Client: Which surface of this response regulator from Roseobacteraceae does my nanobody cover?
Target: MEAEKTTAARPSRPLVLVVDDEALLAMELEMVLDEAGFEVLGPAGSVSDALALIGGEHIDAAVLDVNLHDERSDDIADSLEACDVPFVFLTGHTREALPERHRHRPLIAKPFRESELLGHINSLVAQRSEQVS
Starting nanobody, numbered sequentially: EVQLVESGGGLVQAGESLRLSCAASGSISDALFAGWYRQPPGKQREGVAAISRRGNPKYAESVKGRFAISKANAKNTVYLQMNSLRPEDTAVYYCKVSLDGRDYWGQGTQVTVSS

Predicted complex (target, then binder):
């Protein structure tokens, strides 16, 4: 006697978008997040790549490490906000360097500490789960 | 404070191998990661390979299958085995270790691959 087999969906790892035009730091972020149990989307090194990923996936949280040389870095943050994706900035600049409409967002100074990054990501993922429940 | 000293660079012909070593002056067992970066002539520094605290490696696409990173915590040393070298692998190679919000860099070692 064997009833129909119910296959539970395997636990999905929260999907975290990484946007970083510094290839060195992008690799570091990916390693930290992967080892902590997150799936990494990207890393995306350009505005156009990031926007394409945002439009194509359900994203649980994002890390935006965007240098201020990109003229359209605001577009990424605006797109994430429009999709209700919570995010944190990772930057070597002060909060005042951020676009005014996003200066309230969490910010991590470079170089990052593992515990600070993961603390923010865990909080963002929890916030996202409450939004969709 | 950790000091990093790279060695093992040199001039080789395409297709040959080199092994780079990065000796740390202190323990790297708790490092968030340790890795190898390179600066080709006239270009920006780029990541080559990194190894996590747990020993999980990641590689740049251009070197996958040819390079192997490893770490000997007991010797405070990070290695990069570079096989099937190509002229485009010519660069100054730097070791980097990240410990709890601090980055430590070596002085660099030159790798030159002639065709």

Consultant: A helix bearing hydrophobic Leu24 and Met31 among acidic Glu28, Glu30 and Glu35, plus the neighbouring stretch from Pro111 to Glu114. All structures and binding effects here are computed predictions, not experimental findings.

Client: Does the first trial, F33H+Y59M, favour or disfavour binding?

Consultant: It is predicted to disfavour binding. In the parent sequence, CDR1 Phe33 rests against target Glu28 and Met31, while CDR2 Tyr59 grazes target Met27. The variant has no reliable pose, but more polar histidine may suit that methionine less well.

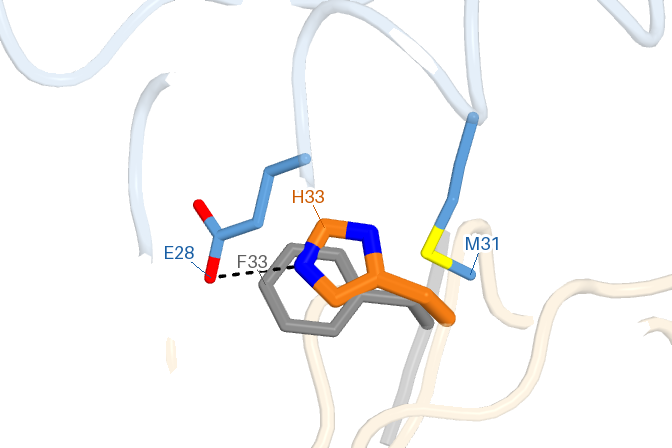
F33H beside target Glu28 and Met31, with the old side chain gray, the new orange and target residues blue. Dashes in these pictures mark polar contacts in a single prediction; the description keeps to bonds found in a majority of the models.

Client: True or false: D100Y+G101L binds less tightly than the parent sequence.

Consultant: True, by prediction. CDR3 Asp100 makes a salt bridge and a backbone hydrogen bond with target Arg113, which Gly101 brushes. The new pose is uncertain, but tyrosine cannot supply that charge, and leucine may crowd the loop.

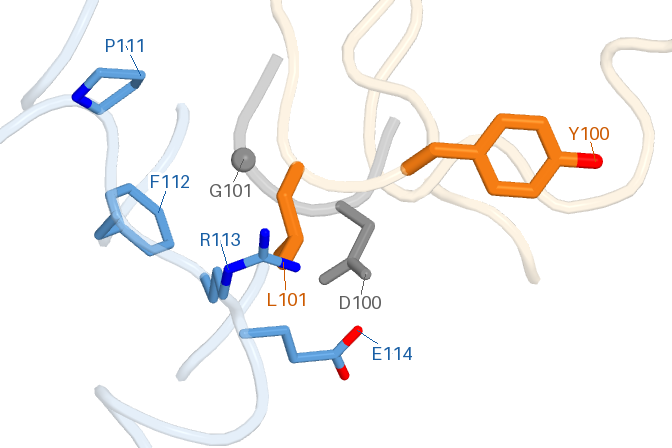
D100Y+G101L overlaid on the earlier pose, with target Pro111, Phe112, Arg113 and Glu114.

Client: What is your verdict on F33K+K58T?

Consultant: Strongly unfavourable; predicted binding falls sharply. CDR2 Lys58 lies against target Met31 and pairs with Glu30. Threonine lacks its reach and charge, and Phe33's ring goes too. With no dependable pose, I can only infer that both losses matter.

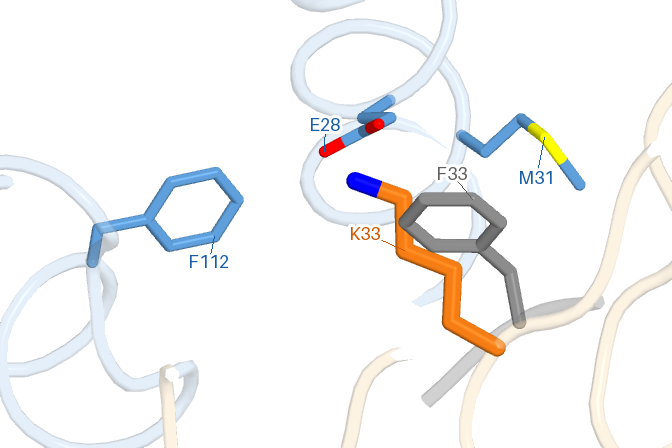
F33K overlaid on the earlier pose, with target Glu28, Met31 and Phe112.

Client: Would dropping L32K+F33V mean missing a better binder?

Consultant: No, expected binding declines. CDR1 Leu32 nestles against target Val32, Phe112 and Glu114. No clear pose emerges, but placing a charge there while shrinking residue 33 plausibly weakens hydrophobic packing.

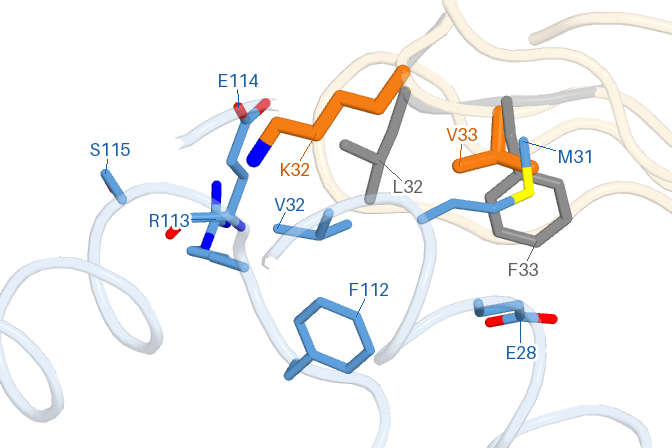
L32K+F33V overlaid on the earlier pose, with target residues including Met31, Val32 and Phe112.

Client: Does A31S+P57T help or hurt?

Consultant: Neither, in the predictions. Binder residue 31 in CDR1 has no stable contact either way, and Thr57 in CDR2 only skims target Met31. Binder Arg54 gains a hydrogen bond to target Glu35's backbone, without evident benefit.

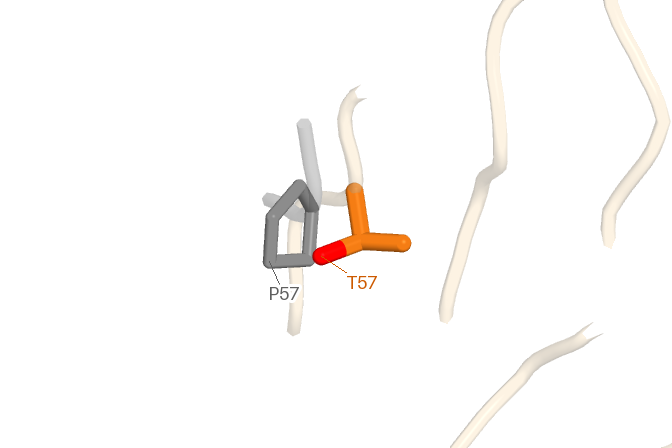
P57T, with no target residue near enough to draw.

Client: True or false: N56R+D100N weakens binding.

Consultant: True, it is predicted to bind less tightly. CDR2 Asn56 hydrogen-bonds to target Glu35. Arginine complements that charge but may be too long, and Asn100 cannot form the salt bridge to target Arg113. The pose is unresolved, so either could be responsible.

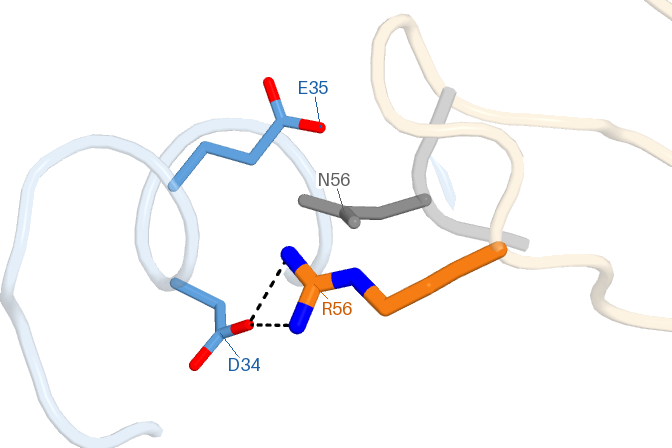
N56R near target Asp34 and Glu35.

Client: How would you judge L32R+R53Y?

Consultant: Unfavourable; computed binding goes down, without a trustworthy pose. Tyrosine cannot keep CDR2 Arg53's salt bridge to target Glu114, and Arg32 would bring charge to a largely hydrophobic patch.

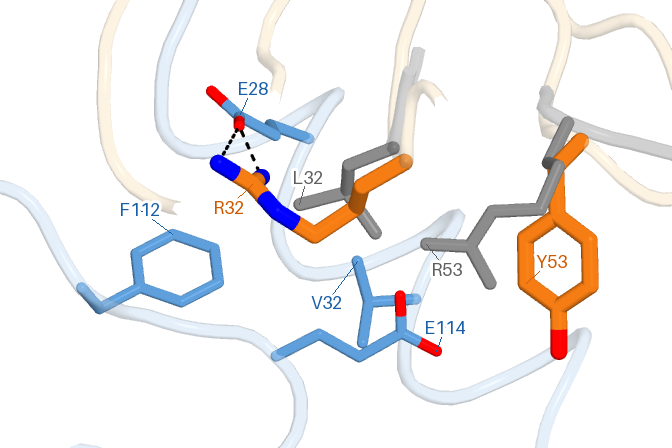
L32R+R53Y with target Glu28, Val32, Phe112 and Glu114.

Client: Would I lose a better binder by skipping F33V+D103I?

Consultant: No, modelled binding declines. CDR3 Asp103 sits near target Glu28, so isoleucine should remove a repulsion. Any relief may be outweighed by losing Phe33's broad ring, though the pose is too uncertain to tell.

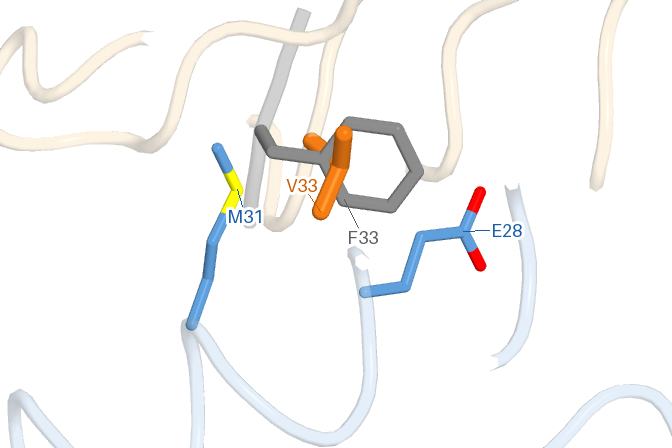
F33V beside target Glu28 and Met31.

Client: Which way does I28L+D30N move binding?

Consultant: Predicted binding hardly moves. These CDR1 positions make no lasting target contact before or after, which probably explains their tolerance.

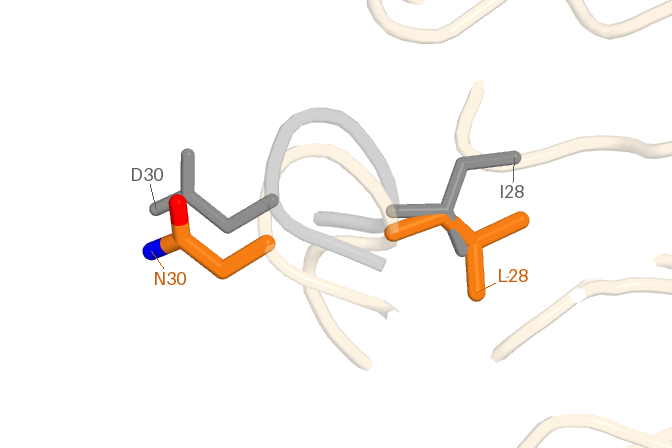
I28L+D30N, with no target residue within drawing range.

Client: True or false: S52V+G101M binds less tightly than the parent sequence.

Consultant: True, and by a wide predicted margin. Valine lacks the hydroxyl with which CDR2 Ser52 hydrogen-bonds to target Glu35. Methionine adds bulk where Gly101 skirts target Pro111, Phe112 and Arg113. Both are plausible causes, but there is no reliable pose.

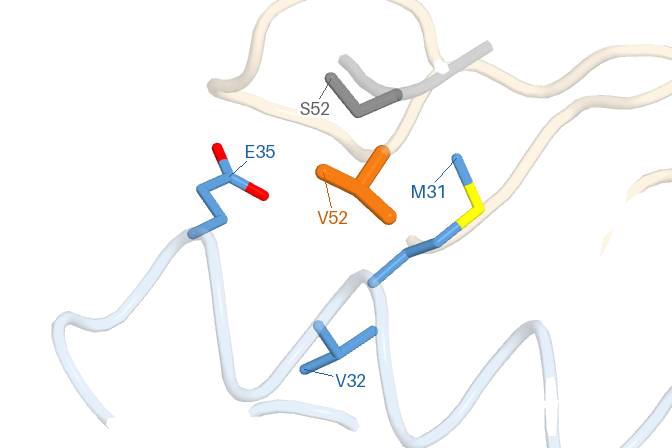
S52V with target Met31, Val32 and Glu35.

Client: Your verdict on A31S+L32Y?

Consultant: Neutral; predicted binding is about flat. Binder Ser31 again makes no stable contact. Tyr32 keeps leucine's packing partners and adds a hydrogen bond to target Phe112's backbone, so a ring fits, yet the extra bond brings no clear gain.

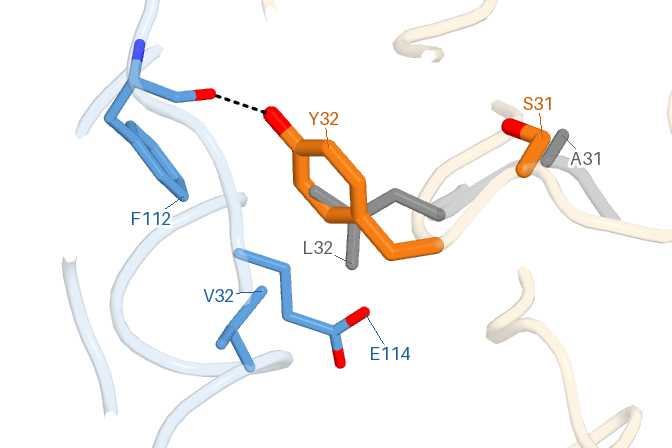
A31S+L32Y with target Val32, Phe112 and Glu114.

Client: Would leaving out L32F+Y59F cost me a better binder?

Consultant: Yes, it is predicted to bind better and becomes the parent sequence. Phe32 still meets target Val32, Phe112 and Glu114, and Phe59 still grazes Met27. Elsewhere, binder Phe33 reaches target Met27, and framework Tyr37 hydrogen-bonds to target Leu24's backbone. The interface may settle more snugly, but neither substitution alone earns the credit.

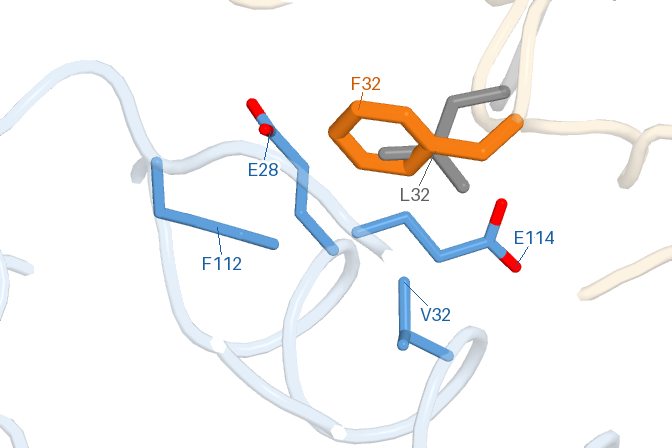
L32F with target Glu28, Val32, Phe112 and Glu114.

Client: Does R54Y+S98H favour or disfavour binding?

Consultant: It favours predicted binding, and both substitutions carry forward. CDR2 Tyr54 leans on target Glu35 as arginine did. In CDR3, Ser98 only brushed target Glu28, whereas His98 hydrogen-bonds to it and to Phe112's backbone, packing against both and Pro111. Binder Lys58 also reaches target Met27. Histidine's polar ring bridges helix and loop, a likely though unisolated source of the gain.

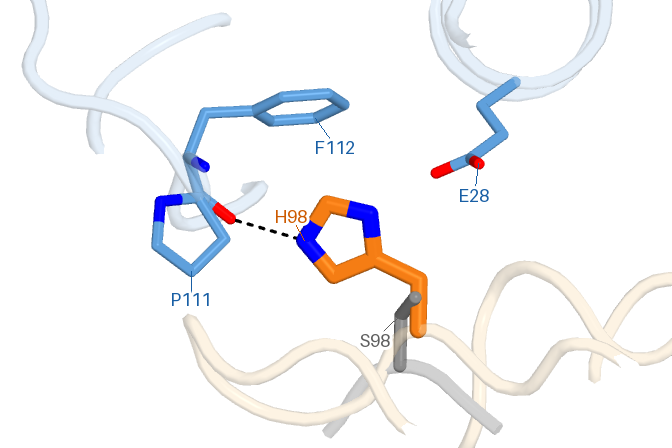
S98H with target Glu28, Pro111 and Phe112.

Client: True or false: Y54R+L99E binds less tightly than this parent sequence.

Consultant: False; it is expected to bind more tightly and becomes the parent sequence. Restored Arg54 only just reaches target Glu35, and CDR3 residue 99 has no stable contact either way. Binder Lys58 regains its salt bridge to target Glu30, and Lys96 meets target Leu24, but Phe32 loses its packing. These contacts do not clearly explain the improvement.

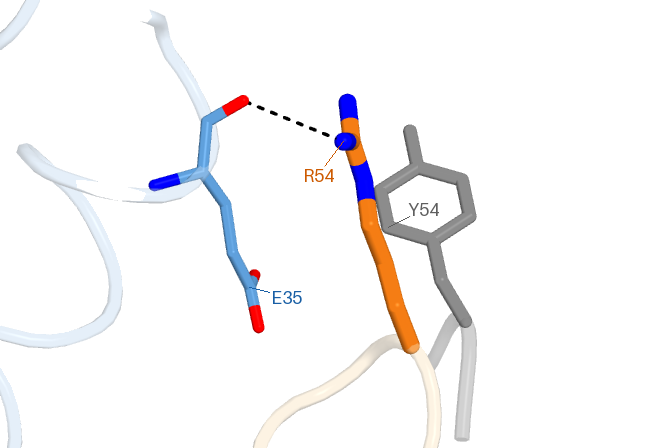
Y54R beside target Glu35.

Client: And your verdict on F33Y+K58I?

Consultant: Very unfavourable; predicted binding drops steeply, with no credible pose. Phe33 now rests on target Leu24 and Glu28, where an added hydroxyl may fit poorly. Isoleucine cannot pair with target Glu30 and may not span Met27 and Met31 as Lys58 does.

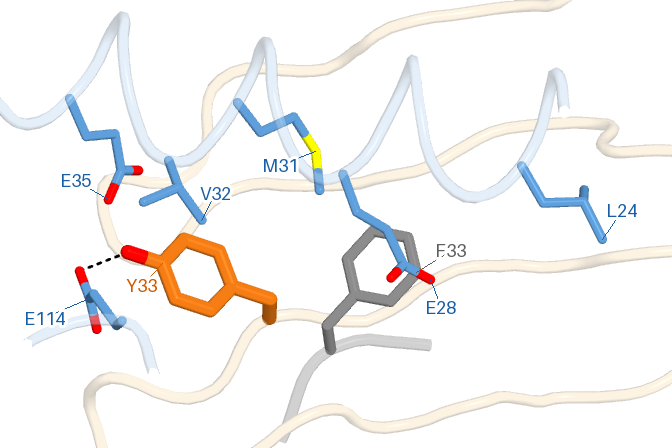
F33Y with target Leu24, Glu28, Met31, Val32, Glu35 and Glu114.

Client: Which design is best overall?

Consultant: The one carrying L32F+Y59F+S98H+L99E, with a confidently modelled interface and far better predicted binding than the start: EVQLVESGGGLVQAGESLRLSCAASGSISDAFFAGWYRQPPGKQREGVAAISRRGNPKFAESVKGRFAISKANAKNTVYLQMNSLRPEDTAVYYCKVHEDGRDYWGQGTQVTVSS

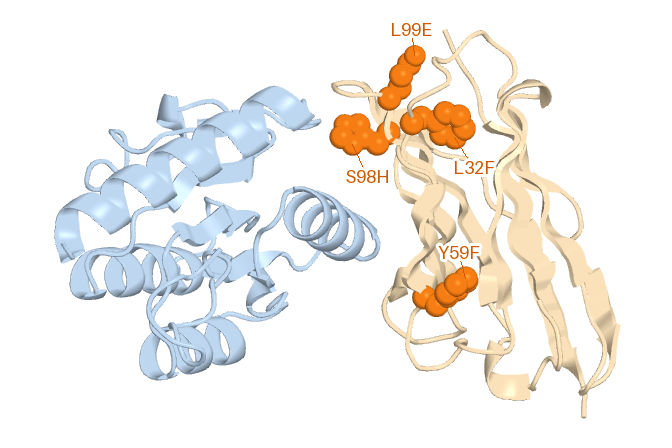
The final complex, with the target pale blue, the binder pale orange and side chains changed from the start as orange spheres.

Client: What does this target want from a binder?

Consultant: The predictions favour aromatic packing on the helix, surrounded by well-placed polar partners. Binder Phe33 and Tyr37 cover target Leu24, while long, positive Lys58 spans Met27 and Met31 and pairs with Glu30. Compact hydrogen-bond donors, Ser52 and Asn56, serve target Glu35, and Arg53 pairs with target Glu114.

In CDR3, they favour His98 linking target Glu28 and Phe112, Asp100 against target Arg113, and Gly101 bonding backbone to backbone with target Phe112.

They argue against replacing Phe33 or Lys58, removing those polar partners, enlarging Gly101 or putting positive charge at binder position 32. Since substitutions come in pairs, each of these single-position preferences remains an inference.